# Side-chain replacements in a minibinder against a Spo0A homolog

The target, a stage 0 sporulation protein A homolog from Clostridia: MEQTYWLLAVDDEPDILRTNRKYLESRGYKVDTAICAMDGLELLRQRSYDCILLDVLLPDLNGFALCQAVRDITSAPILFLSCMDDEEDKIRGLMAGGDDYITKPYSLKELAARVYAQVRRSVMQGFIIDHHQQSLTAGNHVIPLSQKEFDLFLYLLGNPGRILTPDELYREVWRTGKPDTTNSVAVHIARLRRKLDEVGHLVGSIETVRGEGYEFQPRSEARTRL

The starting design, a 90-residue minibinder: SKKEKEKKKKRELEQEHFRLMGELFLIAYELRKMPDNPEAQELAQRIHVFNTERIKKIEFTIEEYEKIIKEQKELLKEYEEFKKKYGLKN

A model of the two together, with the target as the first chain:
Amino acid sequence: MEQTYWLLAVDDEPDILRTNRKYLESRGYKVDTAICAMDGLELLRQRSYDCILLDVLLPDLNGFALCQAVRDITSAPILFLSCMDDEEDKIRGLMAGGDDYITKPYSLKELAARVYAQVRRSVMQGFIIDHHQQSLTAGNHVIPLSQKEFDLFLYLLGNPGRILTPDELYREVWRTGKPDTTNSVAVHIARLRRKLDEVGHLVGSIETVRGEGYEFQPRSEARTRL
Amino acid sequence: SKKEKEKKKKRELEQEHFRLMGELFLIAYELRKMPDNPEAQELAQRIHVFNTERIKKIEFTIEEYEKIIKEQKELLKEYEEFKKKYGLKN
Repeated sequence: MEQTYWLLAVDDEPDILRTNRKYLESRGYKVDTAICAMDGLELLRQRSYDCILLDVLLPDLNGFALCQAVRDITSAPILFLSCMDDEEDKIRGLMAGGDDYITKPYSLKELAARVYAQVRRSVMQGFIIDHHQQSLTAGNHVIPLSQKEFDLFLYLLGNPGRILTPDELYREVWRTGKPDTTNSVAVHIARLRRKLDEVGHLVGSIETVRGEGYEFQPRSEARTRL
Repeated sequence: SKKEKEKKKKRELEQEHFRLMGELFLIAYELRKMPDNPEAQELAQRIHVFNTERIKKIEFTIEEYEKIIKEQKELLKEYEEFKKKYGLKN
């Protein structure tokens, strides 16, 4: 069964949204569209996406500002689309936390290739991450994760080989000033570890480094074939 | 050089401006969920107008960014006072 990926496209030009959606849907994606930042935010609160296409110039909010605002809501890759082609605009996108910057005019092939590159990152590790379902697929197993387990996993995955303290994990994954939740990190790590152990040879493991924190060890380079 | 140092400062202020703009956008979104609170609706509208007046200009001077950021922080302070007045925790 082939995995379906969800995209969100936010742009105030309906013809651009229609054209991009039709092409991306022909490539097997599911695409939601929004004509302004507010509508995009509503969709992001309703479901997870595997990649977000974000126009910089929106009628109600600068796209760079929207990117920074929604980072606590989604970890999905964000690709900026802009008519502005200078080096400073590309630096702005990177500094705002975007994952790529596509200058108009672009071909539909270029758009799809950059979307595919962002979506495919998880596949390179011998498993598939479904942002919409908040699940992990390894081999024939689909493992659903809670929101916090999913967010923890994504953060650990993005920091392979680093020892991450409970304070850092709490700060980066919970992104809240609420007290008394350091125990919540340990509880969610334990739940995530148990789920990962079911397919540990395909994904990797979470190691506890006593007195320091947690470290994700990805699956070793060689894949086992029988 | 002084030119590179000013460019770096401008980029830092610009990113702070974007961060505050996004934060205020989310605050206005939450305030609009209180339709029976006129103070919430008034603050939400002021934030909306503040952001939309600045939306078409991506880049400002250092002096403009400093003024804008000061105004943004004042709006955030008003929201904190609003939360205290109505006993809100977020």

The site centred on a hydrophobic patch of the target formed by Ala37, Met38, Leu41, Leu61, Ala65 and Ala69. Target Glu42 and Arg45 lay at one end, and Glu88 and Arg92 at the other. The binder laid its first helix across this surface, while its second helix and an adjoining loop met the target loop carrying Leu57, Asp60 and Leu61.

Every structure and binding outcome here was computed, not measured. Each mutant was made from the best design so far, called the working design, and compared with it.

## 1. Gln15Gly and Phe25Pro

Binder Gln15 touched target Gln68, Met95 and Ala96, and Phe25 rested on target Ala37, Met38, Leu41 and Leu61. The replacements were evaluated together, and the result was predicted to be a far looser binder. No reliable complex emerged. Glycine and proline both tend to destabilize helices, so either may have disturbed the first helix.

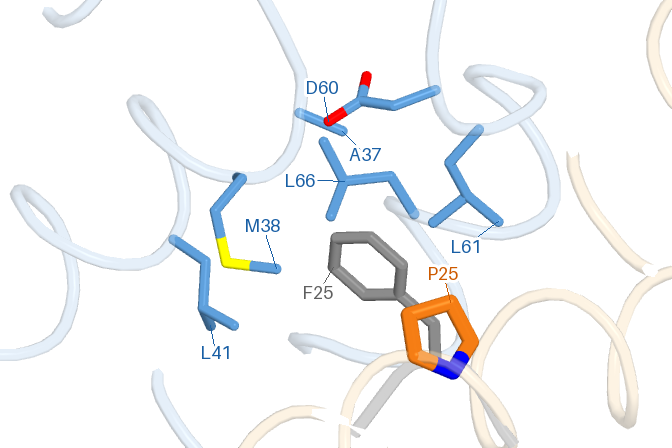
Phe25Pro laid onto the earlier pose, with the old side chain gray, the new one orange, and target Ala37, Met38, Leu41 and Leu61 blue. Here and below, any dashes link polar atoms that lie close in one sampled model; the description keeps to bonds found in a majority of the models.

## 2. Phe25Leu

Here only the binder's Phe25 ring, seated in the hydrophobic patch, was replaced. The predicted binding outlook was strongly negative. The mutant could not be placed with confidence, perhaps because the smaller leucine did not reach the patch well in this background.

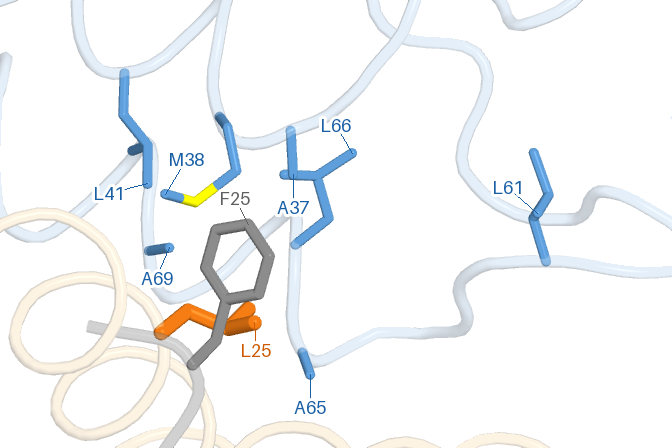
Phe25Leu beside target Ala37, Met38, Leu41, Leu61 and Ala65.

## 3. Phe25Leu and Ile55Ala

Phe25Leu was now paired with a shortening of binder Ile55, which touched target Asp60 and Leu61 from the second helix. What the pair did was boost predicted binding, and both replacements entered the working design.

Leu25 met target Met38, Leu41 and Leu61, and Ala55 stayed against Leu61. Binder Asn51 also reached Leu61, while binder Ile58 gained target Val56 and Asn62. Since only Ala55 distinguished this mutant from the previous one, its smaller size probably let the binder settle closer and made leucine usable at position 25.

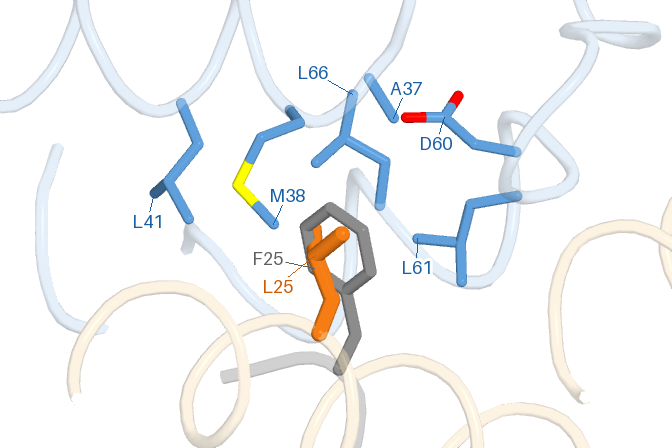
Phe25Leu beside target Met38, Leu41, Asp60 and Leu61.

## 4. Tyr29Phe and Glu59Trp

Binder Tyr29 lay against target Met38, Leu41, Glu42 and Arg45, and loop residue Glu59 formed a salt bridge with target Arg92. Set against the working design, this mutant was predicted to bind more weakly.

Phe29 kept the same neighbours, and Trp59 found new ones, including target Phe64, Met84 and Leu94. However, binder Lys7 and Glu14 lost their salt bridges to target Glu88 and Arg92. The added packing may not have repaid the lost charge pairing, though neither replacement was tested alone.

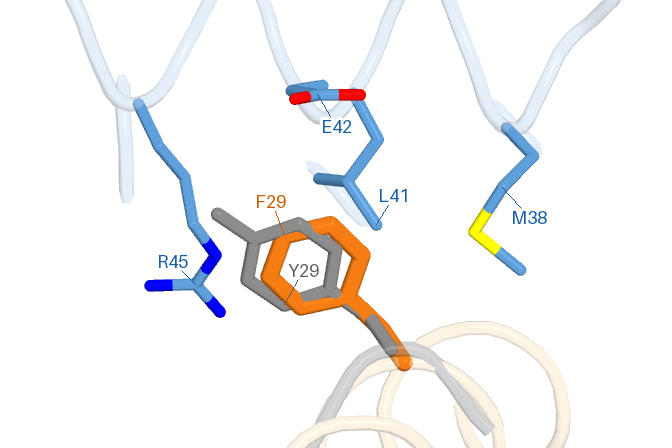
Tyr29Phe beside target Met38, Leu41, Glu42 and Arg45.

## 5. Glu14Ala and Glu59Asp

Both of these binder glutamates formed salt bridges with target Arg92. It was their joint replacement that was evaluated, and the resulting binder was modelled as far looser than the working design.

Ala14 made no lasting contact, Asp59 paired with target Lys90 instead, and binder Gln15 left target Gln68 and Met95. Removing both acidic partners of Arg92 plausibly unsettled this end of the interface.

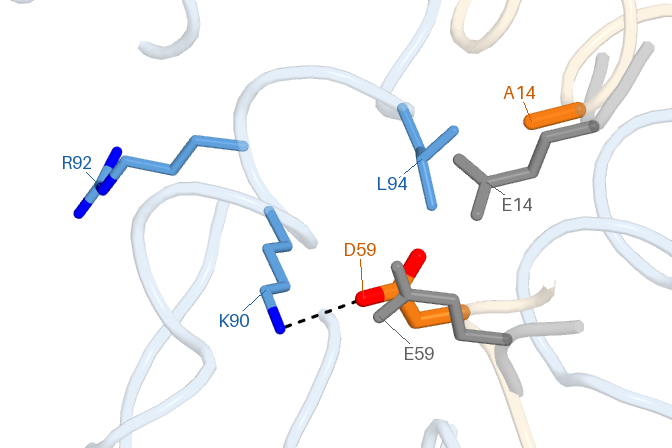
Glu59Asp and Glu14Ala with target Lys90, Arg92 and Leu94.

## 6. Met21Ala

Binder Met21, in the first helix, pressed against target Leu61 and Ala65. The computed outlook for alanine was positive, and the replacement was carried forward.

Ala21 only grazed those residues, but nearby Leu25 now reached target Ala37. Methionine may have acted as a spacer, holding the helix off the patch.

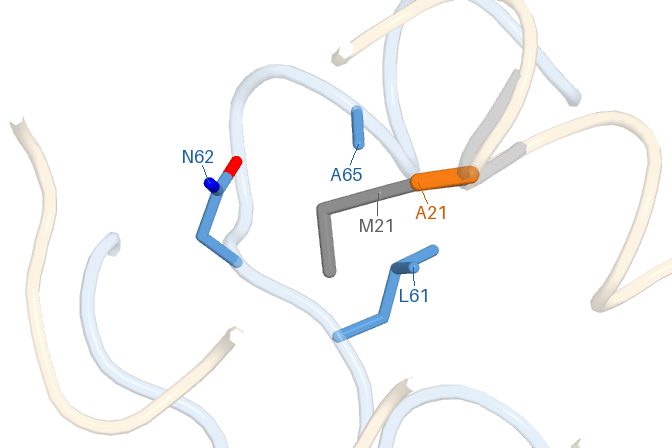
Met21Ala beside target Leu61, Asn62 and Ala65.

## 7. Arg32Trp and Ala55Met

Binder Arg32 touched target Met38, and Ala55 sat against target Asp60 and Leu61. What these replacements did was sharply reduce predicted binding.

Trp32 still touched Met38, while Met55 met Leu61 and Asn62. These contacts alone did not explain the drop. Renewed bulk at position 55 would fit the comparison of mutants 2 and 3, but the tryptophan could also have contributed.

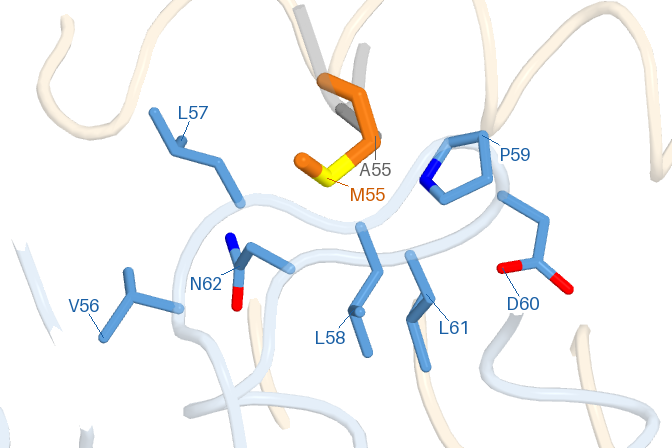
Ala55Met beside the target loop from Val56 to Asn62.

## 8. Gly22Trp and His48Arg

Binder Gly22 made only glancing contact with target Leu61, Ala65 and Ala69, as did second-helix His48 with target Asp60. Compared with the working design, the mutant was expected to bind far more weakly.

No dependable pose was found. Tryptophan probably lacked room where the helix passed over the target, although its effect was not separated from that of Arg48.

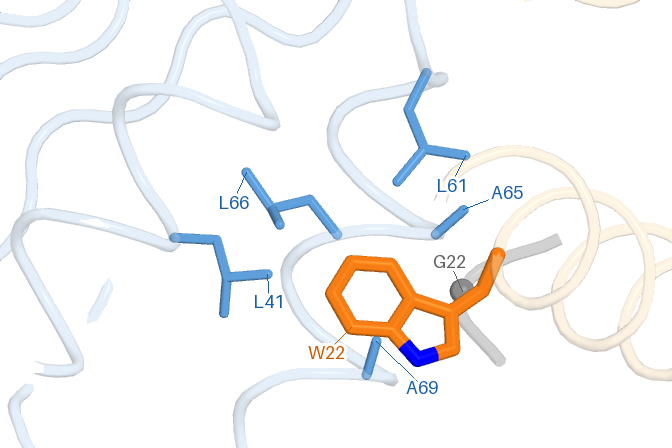
Gly22Trp beside target Leu41, Leu61, Ala65 and Ala69.

## 9. Ala21Trp

Binder Ala21 lightly brushed target Leu61 and Ala65. It was tryptophan that was evaluated here, and the mutant was predicted to be a far looser binder.

Its placement on the target was uncertain. Alanine had now outperformed both methionine and tryptophan, suggesting that a lightly contacting position can still have little space to fill.

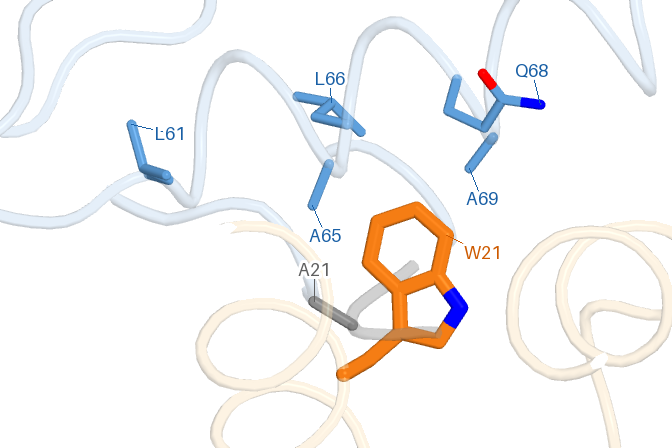
Ala21Trp beside target Leu61, Ala65, Gln68 and Ala69.

## 10. Lys7Tyr

Binder Lys7, early in the first helix, just reached target Glu88. The modelled binding outlook was neutral, and lysine was retained.

Tyr7 lay against Glu88 and hydrogen-bonded to it, while binder Arg11 came near the like-charged target Arg92. These effects may have cancelled, or this peripheral position may have mattered little.

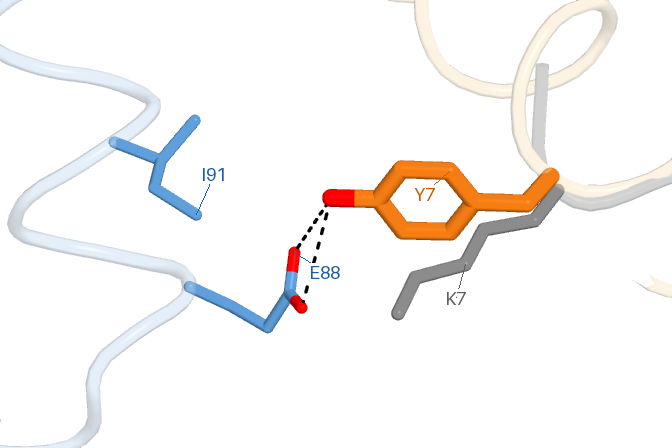
Lys7Tyr beside target Glu88 and Ile91.

## 11. Tyr29Met

The ring of binder Tyr29 spanned target Met38, Leu41, Glu42 and Arg45. What methionine did, in essence, was reduce predicted binding.

Met29 no longer reached Arg45, and binder Leu26 and Arg32 lost target Ala69 and Met38, respectively. A broad, rigid ring probably supported this end of the interface better than a flexible chain.

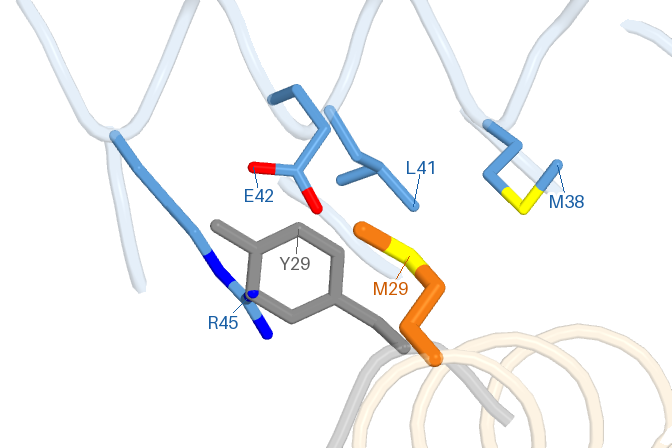
Tyr29Met beside target Met38, Leu41, Glu42 and Arg45.

## 12. Leu25Tyr

Binder Leu25 nestled among target Ala37, Met38, Leu41 and Leu61. Between the tyrosine mutant and the working design, the mutant had the weaker predicted binding.

Tyr25 hydrogen-bonded to target Asp60 and the Met38 backbone but gave up Leu41. Polar groups must shed water to pair at an interface, so the new bonds may not have offset the poorer hydrophobic fit.

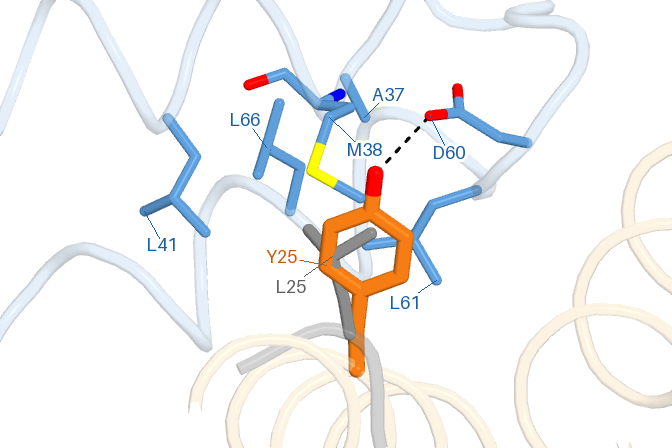
Leu25Tyr beside target Ala37, Met38, Leu41, Asp60 and Leu61.

## 13. Gln15Asn and Leu25His

Binder Gln15 hydrogen-bonded to target Gln68 and touched Met95, while Leu25 occupied the hydrophobic patch. The two replacements were evaluated jointly, and the resulting binder was computed to be far looser.

There was no trustworthy pose to inspect. A polar histidine in nonpolar surroundings was a plausible cause, but this mutant alone could not establish that.

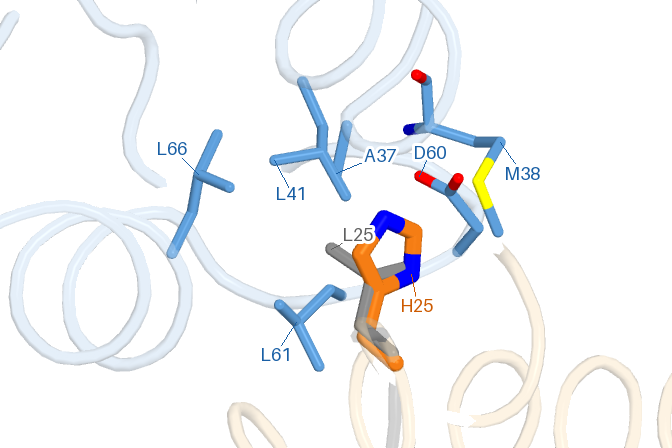
Leu25His laid onto the earlier pose, beside target Ala37, Met38, Leu41 and Leu61.

## 14. Val49Ile

Binder Val49, in the second helix, had no persistent contact with the target. The predicted outlook for isoleucine was neutral, and valine stayed. Ile49 was likewise out of contact, so its extra carbon presumably had nothing to engage.

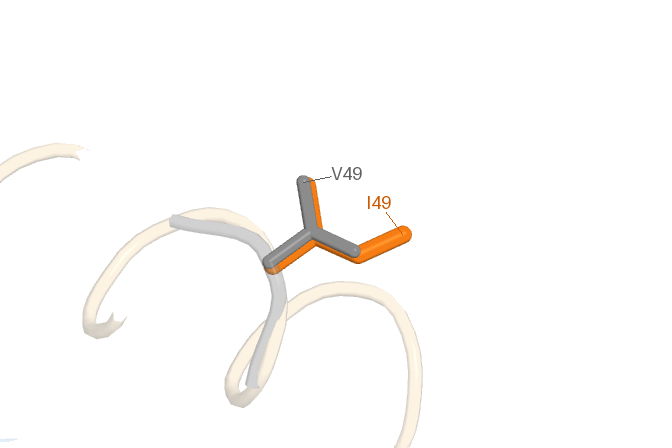
Val49Ile, with no target residue near enough to be drawn.

## 15. Gln15Asn

Binder Gln15, the partner of target Gln68 and Met95, was now shortened on its own. What this did was leave predicted binding about as it was, and glutamine was kept.

Asn15 preserved the hydrogen bond to Gln68 but lost Met95, a contact that was apparently dispensable. This pointed to His25 as the main liability in mutant 13.

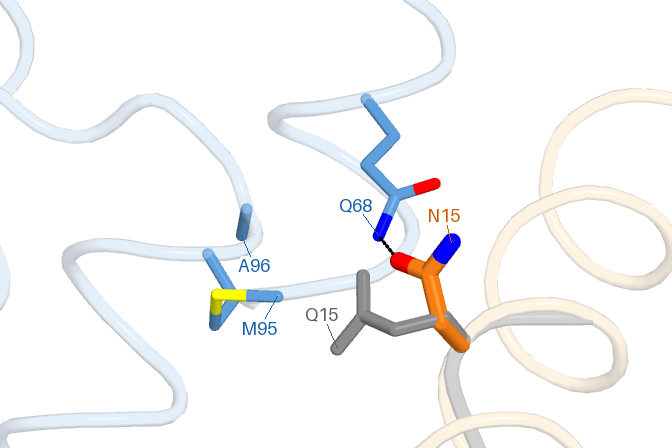
Gln15Asn beside target Gln68, Met95 and Ala96.

## 16. Glu14Ala and Phe18Asp

Binder Glu14 formed a salt bridge with target Arg92, and Phe18, one helical turn along, lay on target Asn62, Phe64 and Ala65. Set against the working design, the mutant was predicted to bind more tightly, and both replacements were adopted.

Asp18 took over the salt bridge to Arg92, hydrogen-bonded to Asn62 and still touched Ala65. Ala14 remained against Arg92, which also gained a hydrogen bond to the backbone of binder Ile58, although binder Gln15 lost its bond to Gln68. Unlike in mutant 5, Arg92 received a substitute acidic partner, which may explain the contrast. Neither replacement could be credited alone.

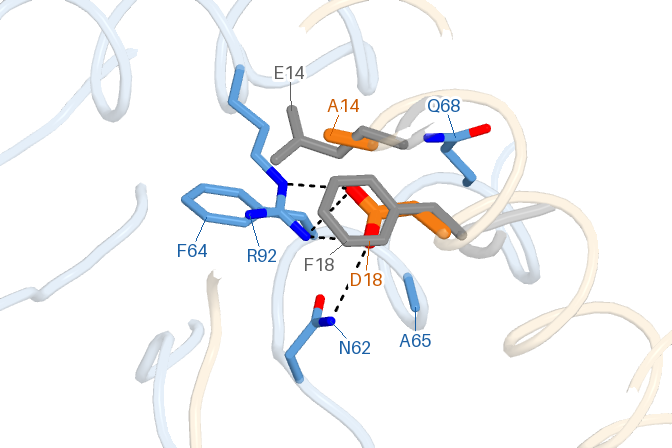
Phe18Asp and Glu14Ala with target Asn62, Phe64, Ala65 and Arg92.

## The final design

Mutant 16 was the best design overall, carrying Glu14Ala, Phe18Asp, Met21Ala, Phe25Leu and Ile55Ala. Its interface was modelled with confidence, and its predicted binding was far better than that of the starting design.

Its sequence: SKKEKEKKKKRELAQEHDRLAGELLLIAYELRKMPDNPEAQELAQRIHVFNTERAKKIEFTIEEYEKIIKEQKELLKEYEEFKKKYGLKN

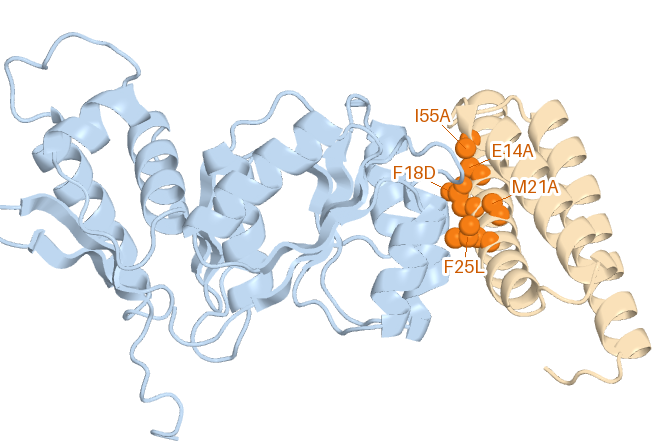
The final complex, with the target pale blue, the binder pale orange and the side chains that differ from the start as orange spheres.

## What this target wanted from a binder

The predictions favored a hydrophobic centre, with binder Leu25 and Leu26 on the patch around target Leu41, and Tyr29 extending to target Glu42 and Arg45. Leucine at position 25 was favored only alongside alanine at 55, and alanine was also preferred at 21. These small residues probably allowed a close approach to target Leu61, with binder Ile58 packed along the same target loop.

At the charged end, the favored design paired binder Arg11 with target Glu88 and offered target Arg92 an acidic partner, best supplied by Asp18 together with Ala14. Binder positions 7, 15 and 49 tolerated tyrosine, asparagine and isoleucine, respectively, without gain.

The predictions argued against bulk at binder position 21, polar rings at 25 and methionine at 29. On the less certain evidence of paired replacements, they also disfavored bulk at 22 and 55, new helix-breaking residues in the first helix, and leaving target Arg92 without a salt bridge.